Engineer: The target is the Activator of Hsp90 ATPase homologue 1/2-like C-terminal domain-containing protein from a Marinilabiliales bacterium.

Target sequence: MKTINIQKTIYTSANTVFSHLTEQDKLMLWFAPQVIAVPSKNTIAAFAFGSEVNFKMKITEFEKDKLLEWLCVDGKIDWLNSVVKFSLEVASEGKTVLKFRHSKLDDHEKFDLWKSSWKSYLSQLKIRCESDK

Starting binder, a nanobody, with both chains numbered sequentially as shown: EVQLVESGGGLVQPGGSLRLSCAASGSTISGNPVAWYRQAPGKGRELVAGIFEGGIIYYADSVKGRFTISRDNAKNTLYLQMNSLRPEDTAVYYCAFLDDSGRRGSFKLYWGQGTLVTVSS

Structure prediction before any mutation:
């Protein structure tokens, strides 16, 4: 099993970061072109990238402004049963540290591609959060 | 082809009521996630209410107790009953439908064209 770990410092409130991780219109700014999601534990969010790259994530942990966890429950991408975790730590007013973890991944030939893709998505997340003040 | 057509929007005074309808064709909404979103001028779309997998019904805090989502499977139509309307409810309201065939990764999200609700004091 392999794990991707990424840390980002985002210069905005934890509430702003958390809203971009959980709300449909904000998820569409940095992650997936089409999303149906409800910000509540035990719900299933659907992410549609078009062209066969679609997957569903069950929200397994939901602590407002602190913790979001997804379990991959559907998709053609080889992420089934992998776990994505977003942990937020308030470093100071207007400064949030995001700790990202994607765990329970197989030793897959596309692992480095997935890591690079997450780095790109999280960079876009940072840009969008800092623009939305 | 799946199509969603919203209706029932209009101009209403604060405290008034409207009932929005979303008629679906090309696929059956029964058993699939459906939702109402709204977009106020200069803002992104926000989830208002939805019926999701497992029959979970969700309402945004701003509309709880005032809005009721329902669907009529025989008419393949989603509804939003909006009571005690406020000026901040002014928005274009969209229905959304997750059409899930049950095959891995084959689901598709559809949106209606929207219906305008204006609440004017």

No binder discussed here has been made or tested; the structures are computed, and so are the effects on binding.

Engineer: The starting binder is the first reference. Take threonine in place of Pro33 in CDR1, with methionine in place of Phe52 in CDR2. Would binding stay the same?

Analyst: In the reference, Pro33 has no steady contact with the target, while Phe52 packs against target Ile36 and Val38. Binding is not predicted to stay the same; it would increase. Thr33 now rests on target Ile36, and Met52 keeps Val38. Perhaps flexible methionine shares this greasy patch well with its neighbor, but the two effects can't be separated. This mutant becomes the reference.

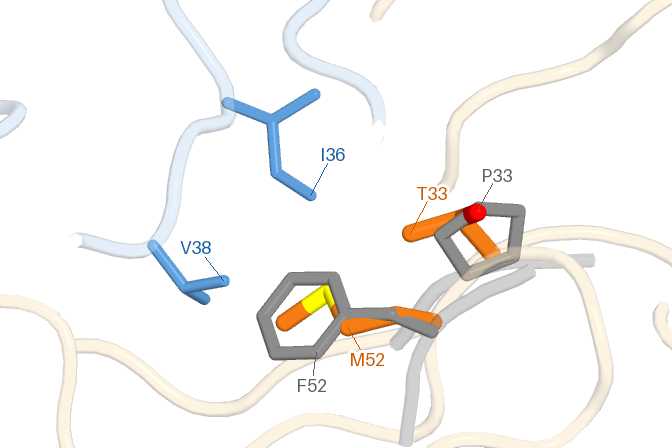
Close-up of methionine in place of Phe52 and threonine in place of Pro33, with target Ile36 and Val38; old side chains are gray, new ones orange and target residues blue. Dashes in these pictures mark polar contacts in a single prediction; some don't hold up in repeat predictions, and the text doesn't count them.

Engineer: Next, proline returns in place of Thr33, and tryptophan goes in place of Tyr58 in CDR2. What happens to binding?

Analyst: Thr33 touches target Ile36, and Tyr58 lies against target Val38 and Pro39. Binding probably improves, according to the predictions. Pro33 makes only marginal contact with Ile36, but Trp58 holds both of tyrosine's partners, Met52 regains Ile36, and binder Ile56 reaches target Thr43. A likely reason is tryptophan's larger aromatic surface, though the pair was changed together. The reference now carries Pro33, Met52 and Trp58.

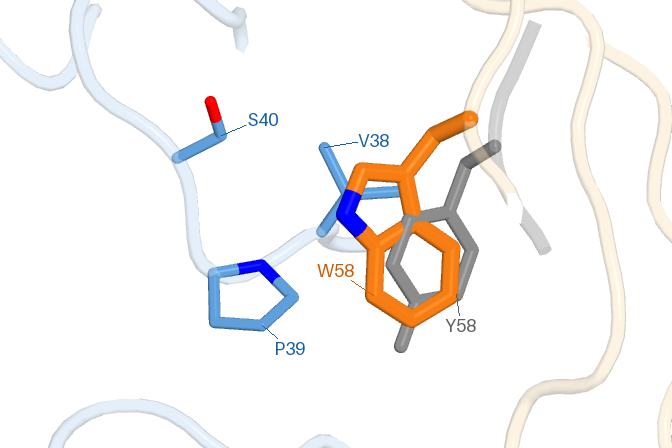
Close-up of tryptophan in place of Tyr58, with target Val38, Pro39 and Ser40.

Engineer: Now two CDR3 substitutions: asparagine in place of Asp100 and glutamate in place of Arg103. Is this mutant a stronger binder than the reference?

Analyst: Asp100 forms a salt bridge with target Lys56, although target Asp74, of like charge, is close by. Arg103 has no steady contact. The answer is no: the mutant is predicted to be weaker. Asn100 still hydrogen-bonds to Lys56, and Glu103 touches nothing steadily. Losing the charge attraction to Lys56 may explain the drop, but a contribution from position 103 can't be excluded. The reference stands.

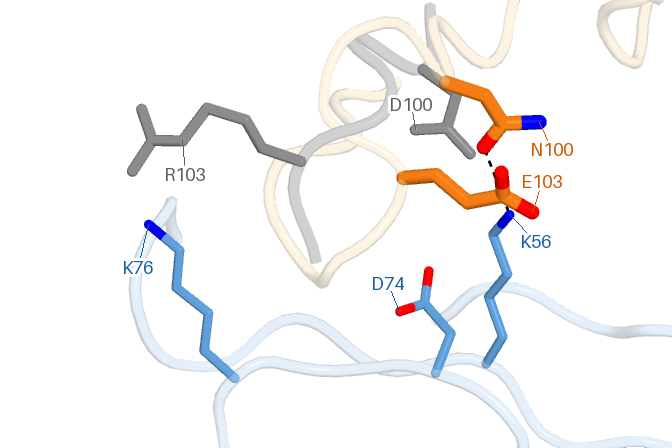
Close-up of asparagine in place of Asp100 and glutamate in place of Arg103, with target Lys56, Asp74 and Lys76.

Engineer: Staying in CDR3, consider tryptophan in place of Arg104. What is the consequence for binding?

Analyst: Arg104's side chain hydrogen-bonds to the backbone of target Gly75 and packs against Gly75 and Leu80. The prediction is strongly reduced binding. The model doesn't settle on a reliable placement, so no new contacts can be read. Tryptophan is large but lacks arginine's positive charge, which probably matters here. The reference is unchanged.

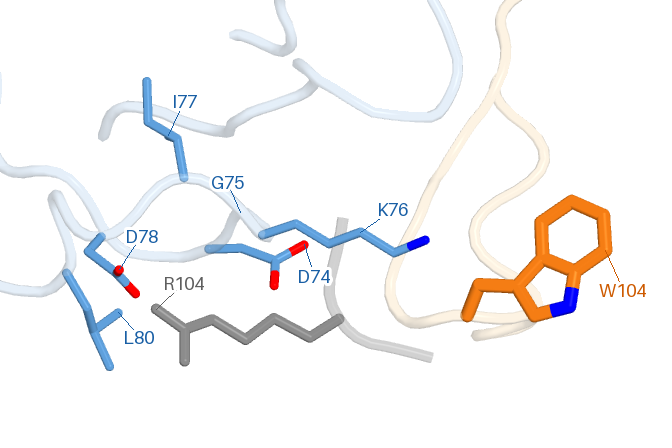
Close-up of tryptophan in place of Arg104, laid onto the earlier design's pose, with target Asp74, Gly75, Lys76, Ile77, Asp78 and Leu80.

Engineer: What about isoleucine in place of Leu98, together with asparagine in place of Gly105? Is that mutant worse than the reference?

Analyst: Leu98 packs against target Ile36 and Ala46. Gly105 only grazes the target, near Ser51, Asn54, Asp74, Gly75 and Lys76. Yes, it is predicted to be much worse. The binding pose is too uncertain to show what the new residues touch. Asparagine adds bulk where glycine has no side chain, a plausible cause, but isoleucine's share is unknown. The reference stays.

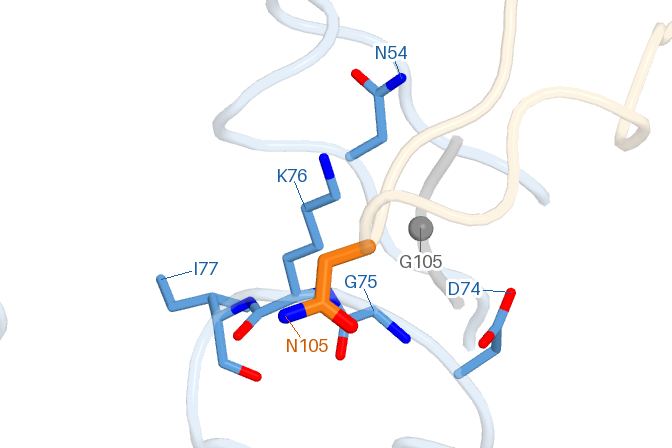
Close-up of asparagine in place of Gly105, laid onto the earlier design's pose, with target Asn54, Asp74, Gly75, Lys76 and Ile77.

Engineer: Suppose isoleucine again replaces Leu98, this time with valine in place of Phe107. Would the mutant lose its grip on the target?

Analyst: Leu98 has the contacts just described. Phe107 packs against target Ala46, Phe47, Asn54, Phe55 and Lys56, and its backbone hydrogen-bonds to Asn54. Yes, the grip is predicted to loosen severely. No dependable new contacts emerge. Valine is smaller and has no aromatic ring, so it probably fills Phe107's site poorly, but the pair doesn't isolate either change. We keep the reference.

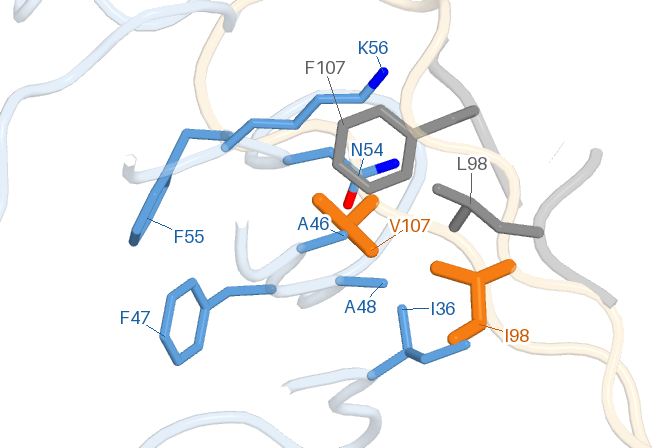
Close-up of valine in place of Phe107 and isoleucine in place of Leu98, laid onto the earlier design's pose, with target Ile36, Ala46, Phe47, Ala48, Asn54, Phe55 and Lys56.

Engineer: Then keep the ring: tyrosine in place of Phe107, alone. Would binding remain the same?

Analyst: The old residue is the same Phe107, with its broad packing and backbone hydrogen bond. Binding is not predicted to remain the same; it would fall sharply. The model gives no trustworthy pose for Tyr107. This single substitution does isolate the position: an aromatic ring alone isn't enough. The added polar hydroxyl is probably poorly accommodated. The reference holds.

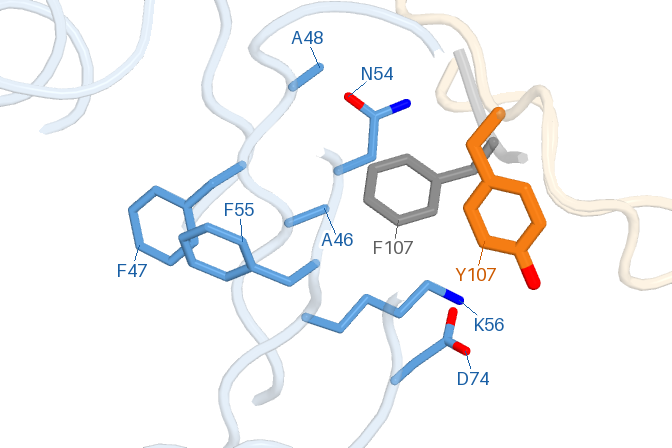
Close-up of tyrosine in place of Phe107, laid onto the earlier design's pose, with target Ala46, Phe47, Ala48, Asn54, Phe55, Lys56 and Asp74.

Engineer: Back to position 105, with glutamate in place of Gly105 as the only change. What happens to binding?

Analyst: Gly105 sits lightly against the target between Asn54 and the Asp74–Lys76 stretch. Binding probably deteriorates, and by a large margin in the predictions. The new side chain has no reliably modelled position. Glutamate brings both bulk and a negative charge close to target Asp74, so crowding or repulsion could be responsible. The reference remains in place.

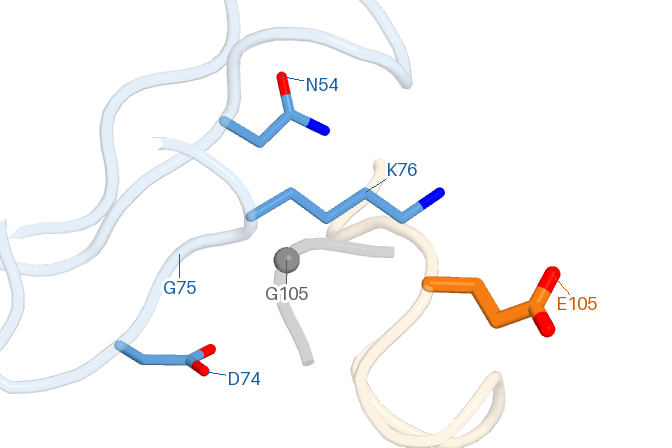
Close-up of glutamate in place of Gly105, laid onto the earlier design's pose, with target Asn54, Asp74, Gly75 and Lys76.

Engineer: Try leucine in place of Glu53 in CDR2 and phenylalanine in place of Leu109 in CDR3. Is this a stronger binder?

Analyst: Glu53 packs against target Ile44 and forms a salt bridge with Lys56. Leu109 packs against target Gln34, Val35 and Ile36. No, the mutant is predicted to be far weaker. Its contacts can't be read with confidence. Leucine can't form the salt bridge, which may be part of the cause, but phenylalanine's effect is tangled up with it. The reference doesn't move.

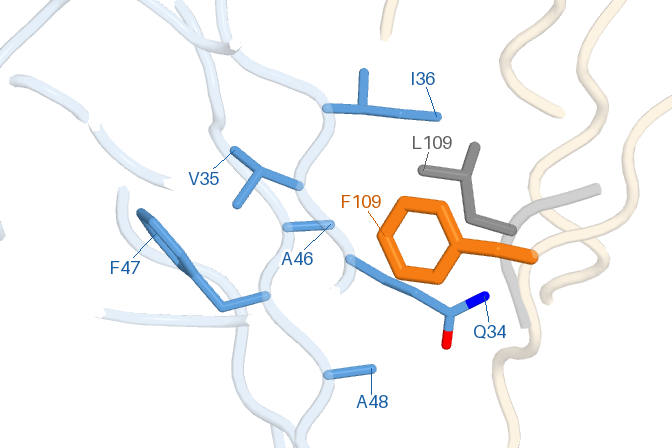
Close-up of phenylalanine in place of Leu109, with target Gln34, Val35, Ile36, Ala46, Phe47 and Ala48.

Engineer: Now phenylalanine in place of Ala35 in CDR1, plus tyrosine in place of Arg104. What does that do to binding?

Analyst: Ala35 just brushes target Ile36, while Arg104 has its hydrogen bond to the Gly75 backbone and its packing on Gly75 and Leu80. Greatly reduced binding is predicted. The model offers no firm pose to interpret. Tyrosine, like tryptophan earlier, lacks arginine's positive charge, a likely factor. Whether Phe35 also does harm is unresolved. The reference carries on.

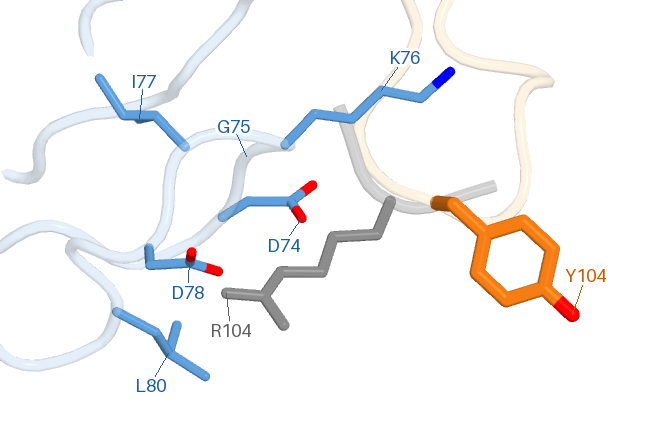
Close-up of tyrosine in place of Arg104, with target Asp74, Gly75, Lys76, Ile77, Asp78 and Leu80.

Engineer: Consider lysine in place of Arg103 and tyrosine in place of Phe107. Is this mutant worse than the reference?

Analyst: Arg103 has no steady target contact; Phe107 has its full set of contacts. Yes, much worse, by prediction. Again, the new contacts are unclear. Tyr107 alone was already predicted to be this damaging, so it probably suffices as the cause. Lysine preserves the positive charge at 103 but evidently doesn't rescue the mutant. The reference is kept.

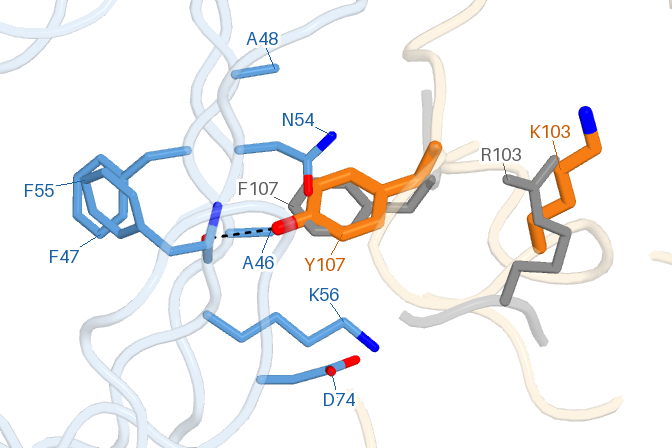
Close-up of tyrosine in place of Phe107 and lysine in place of Arg103, with target Ala46, Phe47, Ala48, Asn54, Phe55, Lys56 and Asp74.

Engineer: And leucine at two places, replacing both Gly105 and Phe107? Would the mutant lose its grip?

Analyst: Gly105 makes only slight contact, whereas Phe107 packs broadly from target Ala46 to Lys56. Yes, its grip is predicted to loosen badly. Neither leucine can be placed confidently. Leucine is greasy but has no ring at 107, and it adds bulk at 105; either could contribute, and this pair can't apportion the loss. The reference survives.

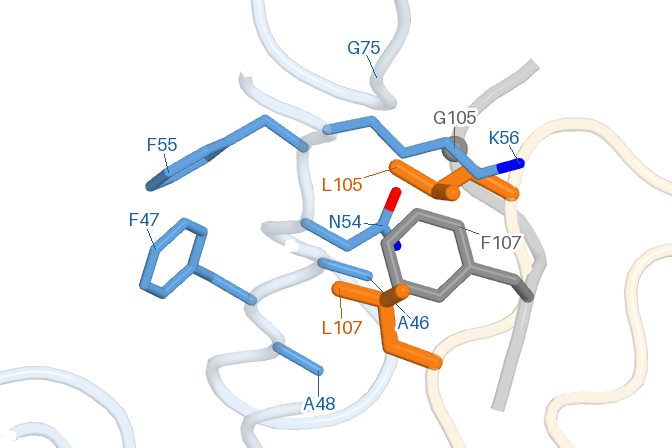
Close-up of leucine in place of Phe107 and of Gly105, with target Ala46, Phe47, Ala48, Asn54, Phe55, Lys56 and Gly75.

Engineer: What if tryptophan replaces Glu53 and glutamine replaces Arg104? Would binding remain the same?

Analyst: Glu53 has its Ile44 packing and Lys56 salt bridge; Arg104 has its Gly75 and Leu80 contacts. Binding is not predicted to hold; it would decrease greatly. Here the contacts are readable: Trp53 packs against target Ile44 and Lys56, Gln104 barely meets Asp74, and Phe107 loses its backbone hydrogen bond to Asn54. Both substitutions remove a charge, probably a shared weakness. The reference stays put.

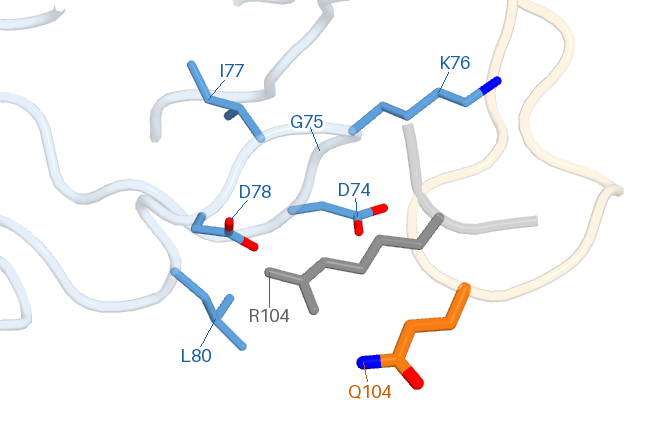
Close-up of glutamine in place of Arg104, with target Asp74, Gly75, Lys76, Ile77, Asp78 and Leu80.

Engineer: Next, glutamate in place of Phe107 with phenylalanine in place of Leu109. What happens to binding?

Analyst: Phe107 packs against the Ala46–Phe47 and Asn54–Lys56 stretches of the target, and Leu109 against Gln34, Val35 and Ile36. Binding probably deteriorates, with a large predicted loss. No settled pose shows the replacements' contacts. A charged glutamate is a poor substitute for phenylalanine's greasy ring, the likelier reason, though Phe109 isn't cleared. The reference is retained.

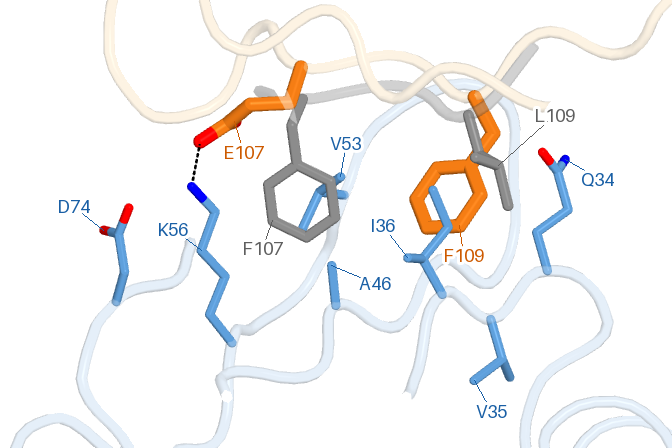
Close-up of glutamate in place of Phe107 and phenylalanine in place of Leu109, with target Gln34, Val35, Ile36, Ala46, Val53, Lys56 and Asp74.

Engineer: Consider leucine in place of Ala96 in CDR3, alone. Is it a stronger binder than the reference?

Analyst: Ala96 has no steady contact with the target. Yes, the mutant is predicted to be stronger. Leu96 packs against target Ile36, while binder Leu98 gives up its contact with Ala46. The larger greasy side chain probably gains more at Ile36 than is lost at Ala46. This mutant becomes the reference.

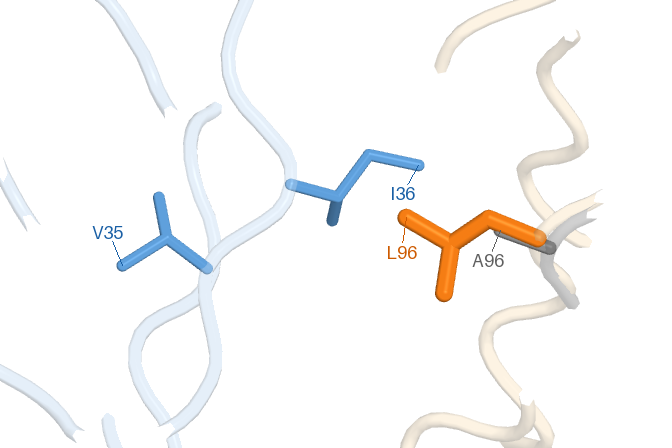
Close-up of leucine in place of Ala96, with target Val35 and Ile36.

Engineer: Which design is the overall best, and what does it retain?

Analyst: This last mutant. It carries Met52, Trp58 and Leu96, with Pro33 as at the start, and is predicted to bind far better than the starting binder. Its modelled interface deserves only moderate confidence.

Final binder sequence: EVQLVESGGGLVQPGGSLRLSCAASGSTISGNPVAWYRQAPGKGRELVAGIMEGGIIWYADSVKGRFTISRDNAKNTLYLQMNSLRPEDTAVYYCLFLDDSGRRGSFKLYWGQGTLVTVSS

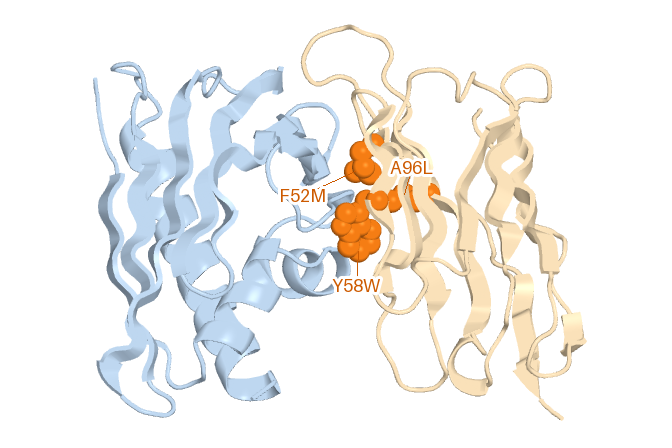
The whole final complex, with the target pale blue, the binder pale orange and the side chains that differ from the start shown as orange spheres.

Engineer: So what does this target want from a binder?

Analyst: The predictions favor greasy side chains against the target's Gln34–Pro39 stretch: Met52, Trp58, Leu96 and Leu109, with framework Leu47 helping at Val38. Leu96 has the clearest support, having been changed alone. Phenylalanine at 109 appeared only in failing pairs, so its own effect is unsettled.

Around target Lys56, they favor keeping acidic Glu53 and Asp100, though neither was tested alone. Position 107 wants phenylalanine: tyrosine alone was predicted to be very damaging, and valine, leucine and glutamate fared badly in pairs. Position 104 wants arginine; tryptophan failed alone, tyrosine and glutamine in pairs. Position 105 wants glycine, whose backbone hydrogen-bonds to target Asp74 in the final model. Glutamate failed there alone, asparagine and leucine in combination.

Avoid, then, adding a side chain at 105, removing arginine's charge at 104, or treating 107 as a site for just any greasy or aromatic residue.